# Side-chain edits in a minibinder against a bacterial PIN domain-containing protein

The target is a bacterial PIN domain-containing protein with the sequence: MKIVFDTNIVLDILLEREPFVSFSINLFNAVEQQIIQGYLCATTITTIDYLLTKSIGKQSAKVSINQLLNLFAIAEVNDVILKAAINSDFSDFEDAVLYHSGIYAGVDGFVTRNSKDFKTASLPIYSPTELLSIIQEIKHD

The starting binder has the sequence: QTLREEFEVFFEFLRAFTGREPLSPEEEAEIFRRMKEKLRANPDMSPGLAVYEAMKEVYEEKARQ

Here is the predicted structure of the unmutated complex.
Amino acid sequence: MKIVFDTNIVLDILLEREPFVSFSINLFNAVEQQIIQGYLCATTITTIDYLLTKSIGKQSAKVSINQLLNLFAIAEVNDVILKAAINSDFSDFEDAVLYHSGIYAGVDGFVTRNSKDFKTASLPIYSPTELLSIIQEIKHD
Amino acid sequence: QTLREEFEVFFEFLRAFTGREPLSPEEEAEIFRRMKEKLRANPDMSPGLAVYEAMKEVYEEKARQ
Repeated sequence: MKIVFDTNIVLDILLEREPFVSFSINLFNAVEQQIIQGYLCATTITTIDYLLTKSIGKQSAKVSINQLLNLFAIAEVNDVILKAAINSDFSDFEDAVLYHSGIYAGVDGFVTRNSKDFKTASLPIYSPTELLSIIQEIKHD
Repeated sequence: QTLREEFEVFFEFLRAFTGREPLSPEEEAEIFRRMKEKLRANPDMSPGLAVYEAMKEVYEEKARQ
């Protein structure tokens, strides 16, 4: 099962944002154990690098980015994706790019804390708790 | 044994990902001891969360020294 992670799922760990950090840790553990195949949009990588560089410095940010690239597959961004995103009904352009990048990569769904920003989505949009429940069912059977 | 290896891999991922500096062998052994205690006290707790919480506790205590 191929799942794009919203940028905030990654930030919840890095910024230790309660109460969400535990859900993100469990989702990352499921990706590390290969129960699901995690995807990050290319724009998520650049956003995380920018924020980490400002907060913990360039060398530490590089380590964190390398770890993300080792754990996640990357959903690319190209001109087809950008054109689809700018012409979509999403209120946030970065959300539209993330969504269409995932579609282009052939993912099965998305995980986000704010599913209402994805109202126009044609694929499943999971909350962290919904996806964790599905993961538990996969491990059981 | 295999379960121990999985937790060691995810611990090293989390430590590197969160930018935390390496610990002494004794400090690392304490993380895994606490992880085992947390799993015993709450068998439904995920191993990944147990190692994260143990790691956070040890680093916070080290920072207060």

However plausible, the structures and binding effects described here are computed predictions, not measurements.

## The first and third helices

The binder is changed by asparagine in place of Phe10 and aspartate in place of Gly48. What follows for predicted binding is impairment. In the starting design, Phe10 on the first helix lies against the target's Ile25, Phe28, Asn29 and Glu32, while Gly48 on the third grazes Ile25 and Asn29. The mutant cannot be placed reliably on the target. Both edits bring polar groups to a partly hydrophobic patch, so either could be responsible. The starting design remains the incumbent, the best so far and the basis for the next mutant.

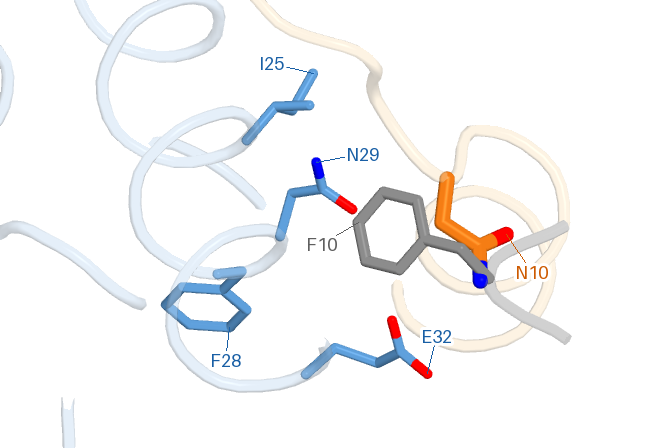
Asparagine (orange) in place of the binder's Phe10 (gray), beside the target's Ile25, Phe28, Asn29 and Glu32 (blue). Each close-up shows one of several predicted models, with close polar atoms joined by dashes; the text goes by what most predictions agree on, which may be fewer bonds.

Carrying isoleucine in place of Val9, leucine in place of Phe13 and glutamate in place of Lys36, the binder is, in relation to the incumbent, improved in predicted binding. Leu13 retains the ring's contacts with the target's Phe28 and Gln67 but not Leu71, and neither Ile9 nor Glu36 touches the target consistently. Elsewhere, the binder's Thr18 gains contact with target Glu16, its Ala16 leaves target Gln67, and its Phe17 loses a backbone hydrogen bond to target Ser64. The smaller leucine may let the helix settle differently, but no edit is isolated. All three are carried forward.

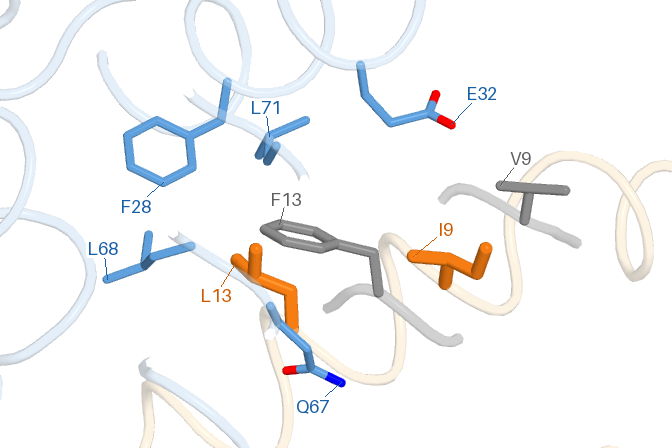
Leucine in place of Phe13 and isoleucine in place of Val9, with the target's Phe28, Glu32, Gln67, Leu68 and Leu71.

If tyrosines are introduced in place of Phe10 and Phe17, with threonine in place of Leu49, the predicted verdict for binding is severe impairment. In the incumbent, Phe17 occupies a hydrophobic pocket that includes the target's Val10, Ile13, Leu14, Ile48, Leu52 and Leu68, and Leu49 rests on target Ser22. Burying a hydroxyl in that pocket could be costly, although three simultaneous edits and an uncertain binding mode leave the cause open.

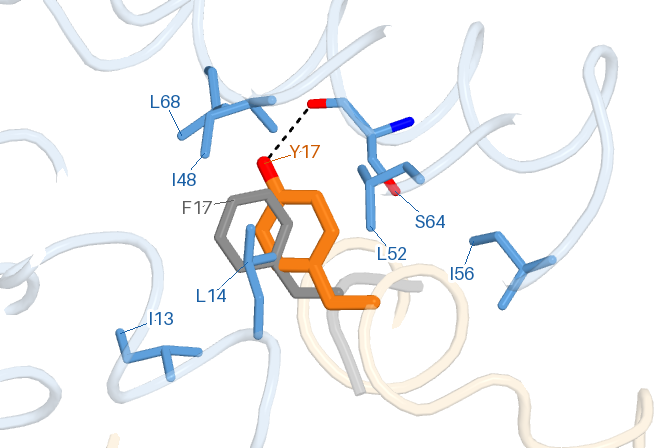
Tyrosine in place of Phe17, with target residues including Ile13, Leu14, Ile48, Leu52 and Leu68.

Binding-wise, the mutant with only aspartate in place of Gly48 is predicted to be greatly impaired. No dependable complex emerges. Glycine sits close to the target's Ile25 and Asn29, where there is probably too little room and water for a carboxylate. This edit could therefore also account for the first mutant's result.

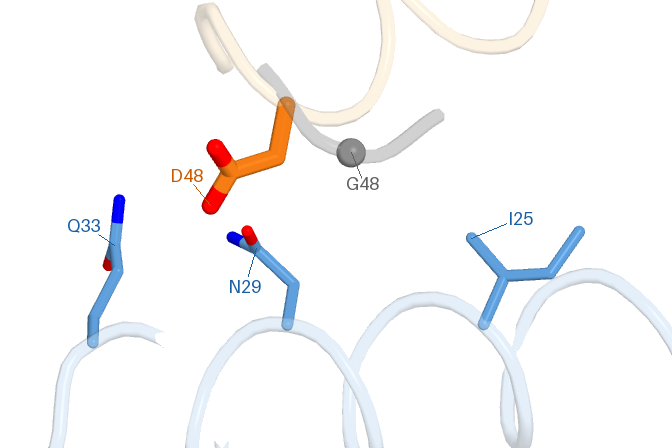
Aspartate in place of Gly48, laid onto the earlier design's pose near the target's Ile25, Asn29 and Gln33.

## The end of the first helix

The binder is changed by leucine in place of Phe17, and what follows is a large enhancement of predicted binding. Leu17 touches less of the target's pocket than the ring does, keeping Ile13 and Leu52. Meanwhile the binder's Thr18 gains contact with target Ile13, and its Ser46 with target Asn29. A smaller hydrophobic side chain may let the surrounding surfaces fit together better. This mutant becomes the incumbent.

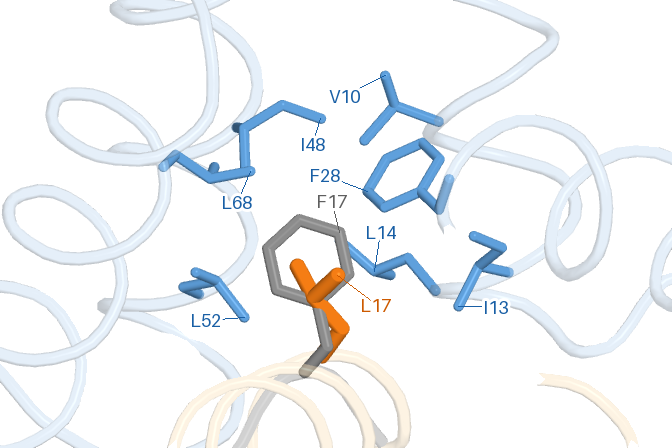
Leucine in place of Phe17, with target residues including Val10, Ile13, Leu14, Leu52 and Leu68.

Carrying asparagine in place of Thr18, the binder is expected to bind far less well than the incumbent. Threonine fits against the target's Ile13 and Glu16, whereas the mutant's position on the target is uncertain. Asparagine is similar in size but lacks threonine's methyl group and β-branching, which plausibly suit the nonpolar surface of Ile13.

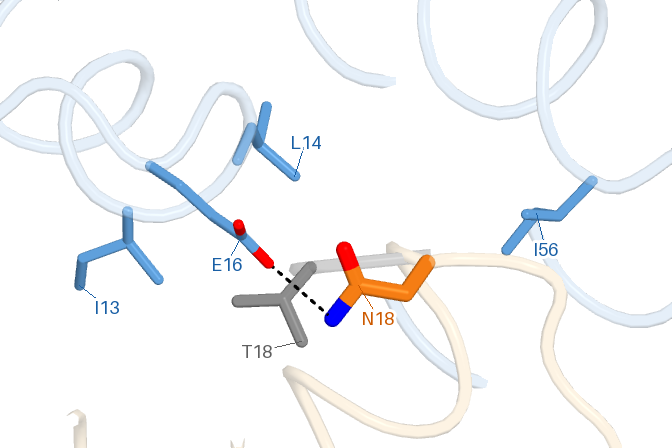
Asparagine in place of Thr18, with the target's Ile13, Leu14, Glu16 and Ile56.

## The third helix and its preceding loop

If histidine is introduced in place of Ser46, the computed verdict for binding is a large impairment. This loop serine hydrogen-bonds to the target's Asn26 and lies against Asn29. With histidine, no arrangement is predicted with confidence. The imidazole ring is probably too bulky to reproduce the close approach of a short hydroxyl.

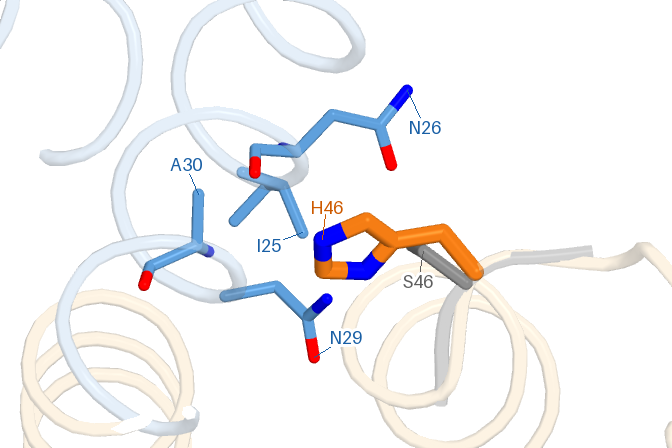
Histidine in place of Ser46, laid onto the earlier design's pose beside the target's Ile25, Asn26, Asn29 and Ala30.

In predicted binding, the mutant with leucine in place of Tyr52 is severely impaired. The tyrosine covers the target's Val21 and Ile25 and hydrogen-bonds to Glu16, serving both sides of a boundary between nonpolar and charged surface. Leucine has neither the reach nor the hydroxyl, which may explain why the mutant finds no well-defined placement.

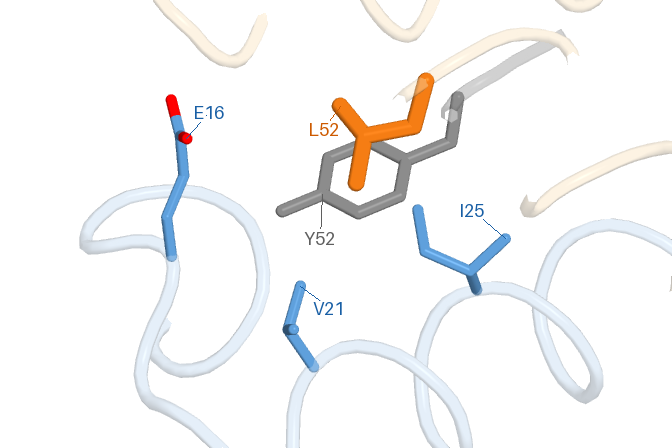
Leucine in place of Tyr52, with the target's Glu16, Val21 and Ile25.

The binder is changed by isoleucine in place of Leu17, aspartate in place of Leu49 and leucine in place of Lys56. What follows for modelled binding is a steep decline. In the incumbent, Leu17 meets target Ile13 and Leu52, Leu49 lies across target Ser22, Ile25 and Asn26, and Lys56 only brushes target Glu16 and Glu18. The mutant's contacts cannot be assigned reliably. A charge beside Ile25 is a likely liability, but altered branching in the pocket or the loss of lysine's positive charge could also contribute.

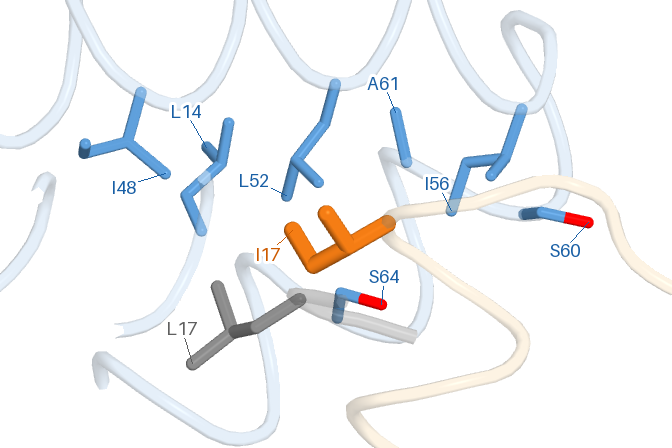
Isoleucine in place of Leu17, laid onto the earlier design's pose among target residues including Leu14, Ile48, Leu52 and Ser64.

## The beginning of the first helix

Carrying leucine in place of Phe7, the binder is, relative to the incumbent, greatly impaired in predicted binding. Phe7 leans on the target's Glu32, and the mutant yields no trustworthy complex. That contact hardly explains so large an effect; the ring may also support the binder's own fold.

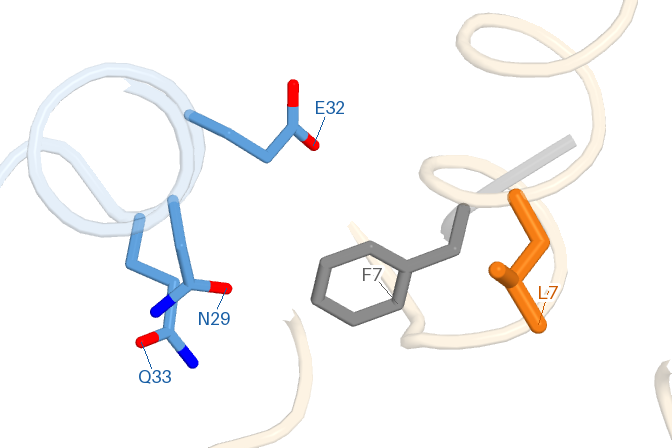
Leucine in place of Phe7, laid onto the earlier design's pose near the target's Asn29, Glu32 and Gln33.

If phenylalanine is introduced in place of Ile9, the predicted verdict for binding is improvement. Ile9 by now touches the target's Gln67, whereas Phe9 reaches Glu32 and Leu71, suggesting that the longer, flat side chain covers nonpolar surface that isoleucine misses. The binder also gains a hydrogen bond from Gln1 to target Glu32, packing of Tyr52 against target Glu16, and a salt bridge from Lys56 to target Glu18. Its Leu13, Leu17 and Leu49 lose target Leu68, Leu52 and Ile25, respectively. The edit is kept.

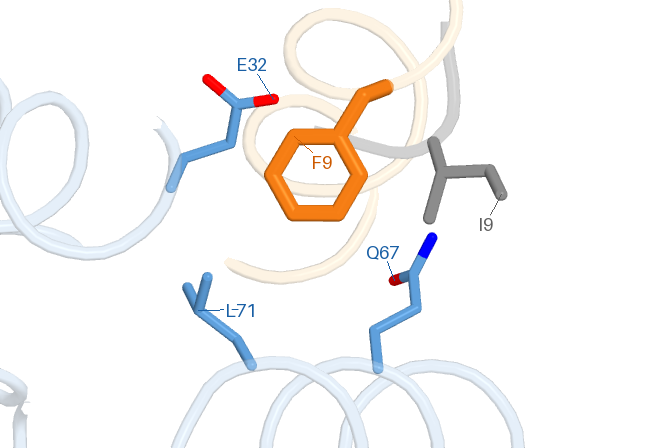
Phenylalanine in place of Ile9, with the target's Glu32, Gln67 and Leu71.

Binding-wise, the mutant with tyrosine in place of Glu6 is computed to be strongly impaired. Glu6 sits near the like charge of target Glu32. Tyrosine removes that pairing, rests against Glu32 and hydrogen-bonds to target Asn29, while the binder's Ala16 gains contact with target Ser64. These apparently favorable changes do not explain the result, and Glu6 stays.

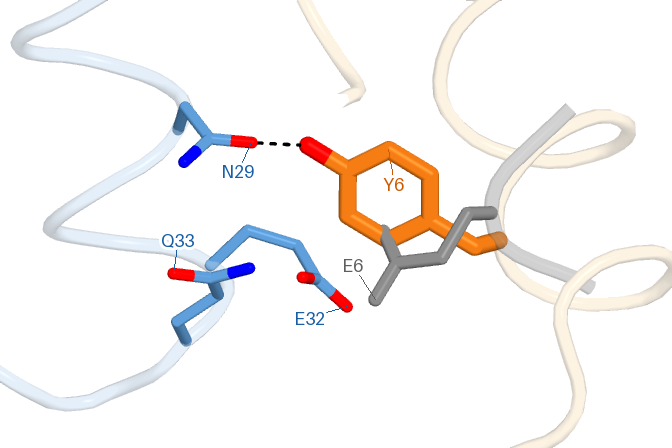
Tyrosine in place of Glu6, with the target's Asn29, Glu32 and Gln33.

## The length of the first helix and its neighbors

The binder is changed by tryptophan in place of Phe10, phenylalanine in place of Leu14 and lysine in place of Arg20. The predicted consequence is weaker binding. Trp10 keeps the target's Phe28, Asn29 and Glu32, Phe14 adds target Ile13 to Ile25, and Lys20 preserves the salt bridge to target Glu16. Elsewhere, the binder's Ala16 engages target Ser64 and its Leu49 regains Ile25, but Thr18 and Tyr52 lose their packing against Ile13 and Glu16, respectively. Added bulk may shift the helix, although no single edit can be blamed.

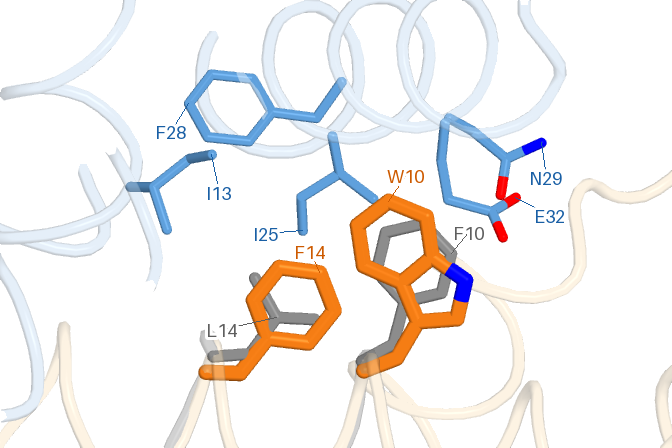
Tryptophan in place of Phe10 and phenylalanine in place of the binder's Leu14, with the target's Ile13, Ile25, Phe28, Asn29 and Glu32.

Carrying aspartate in place of Glu6, methionine in place of Glu12 and glutamate in place of Gly19, the binder falls below the incumbent in expected binding. Asp6 remains near the like charge of target Glu32. Met12 turns a marginal contact with target Gln67 into a firm one. Where Gly19 only skims target Ile56, Glu19 lies against target Leu52 and Ile56 and hydrogen-bonds to Ser55. The added contacts do not account for the decline; one possibility is that the loop needs glycine's backbone freedom.

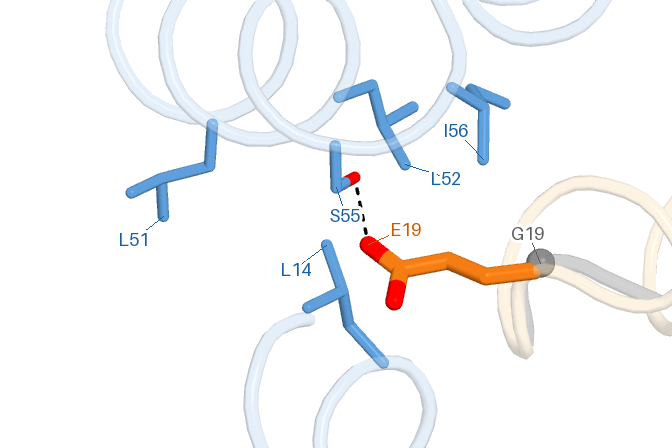
Glutamate in place of Gly19, with the target's Leu14, Leu51, Leu52, Ser55 and Ile56.

If tyrosine is introduced in place of Thr18, the modelled verdict for binding is impairment. Threonine's contacts with the target's Ile13 and Glu16 disappear, and tyrosine finds no lasting partner. The binder's Leu13, Leu14 and Leu17 also lose target Gln67, Ile25 and Ile13, respectively, although its Lys56 gains a salt bridge to Glu16. Together with the asparagine mutant, this suggests a site suited to a compact, partly nonpolar side chain.

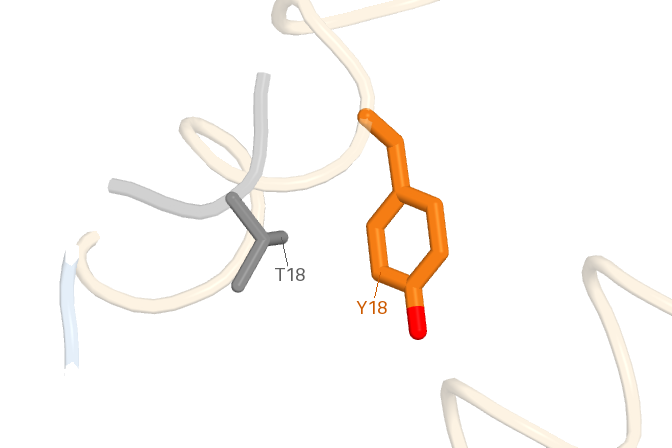
Tyrosine in place of Thr18, with the old binder laid onto the new pose and no target residue close enough to be drawn.

In predicted binding, the mutant with tryptophan in place of Phe10 and alanine in place of Gly48 is improved. Trp10 again keeps the target's Phe28, Asn29 and Glu32. Ala48 retains the backbone hydrogen bond to Asn29 that glycine makes in the incumbent and adds packing there, so a methyl group seems to fit where a carboxylate does not. The binder's Leu17 and Leu49 recover target Leu52 and Ile25, while its Gln1 and Leu13 release Glu32 and Phe28. Neither edit is tested alone, so the gain belongs to the pair, and both are kept.

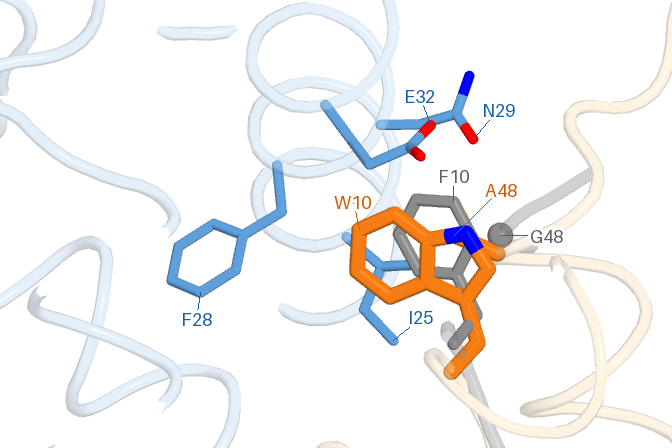
Tryptophan in place of Phe10 and alanine in place of Gly48, with the target's Ile25, Phe28, Asn29 and Glu32.

## The interface as a whole

This last mutant is the best design overall, with a confidently modelled interface and far better predicted binding than the start. It differs from the start by Phe9, Trp10, Leu13, Leu17, Glu36 and Ala48.

Its sequence is: QTLREEFEFWFELLRALTGREPLSPEEEAEIFRRMEEKLRANPDMSPALAVYEAMKEVYEEKARQ

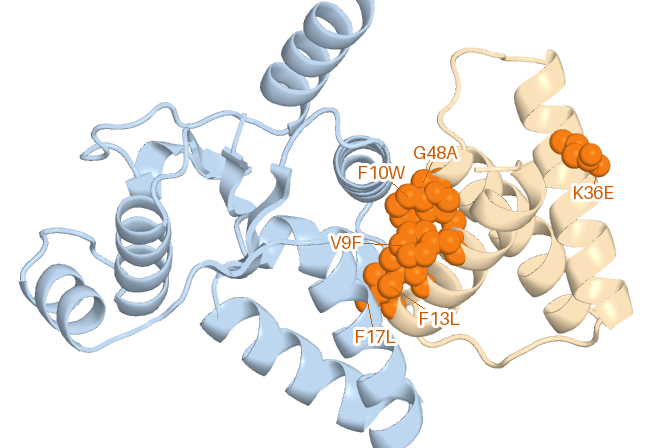
The whole final complex, with the target pale blue, the binder pale orange and the side chains that differ from the start as orange spheres.

On the binder's first helix, the predictions favor a hydrophobic face graded in size. Aromatic rings at positions 9 and 10 cover the target's Phe28, Asn29, Glu32 and Leu71, and leucines at 13 and 14 meet its Gln67 and Ile25. Position 17 does much better with leucine than phenylalanine in the pocket around target Ile13, Leu14 and Leu52, and position 18 favors compact threonine. Beyond the helix, the binder's Arg20 pairs with target Glu16.

Around the third helix, the predictions favor small residues facing target Asn26 and Asn29, namely serine at 46 and, alongside Trp10, alanine at 48. The binder's Leu49 and Tyr52 cover target Val21, Ser22 and Ile25, with the tyrosine also bonding to Glu16, and its Lys56 complements target Glu18.

The predictions argue against aspartate at binder position 48, histidine at 46, asparagine or tyrosine at 18, tyrosine at 6, and leucine in place of Phe7 or Tyr52. They favor matching each site's size and polarity over simply adding contacts.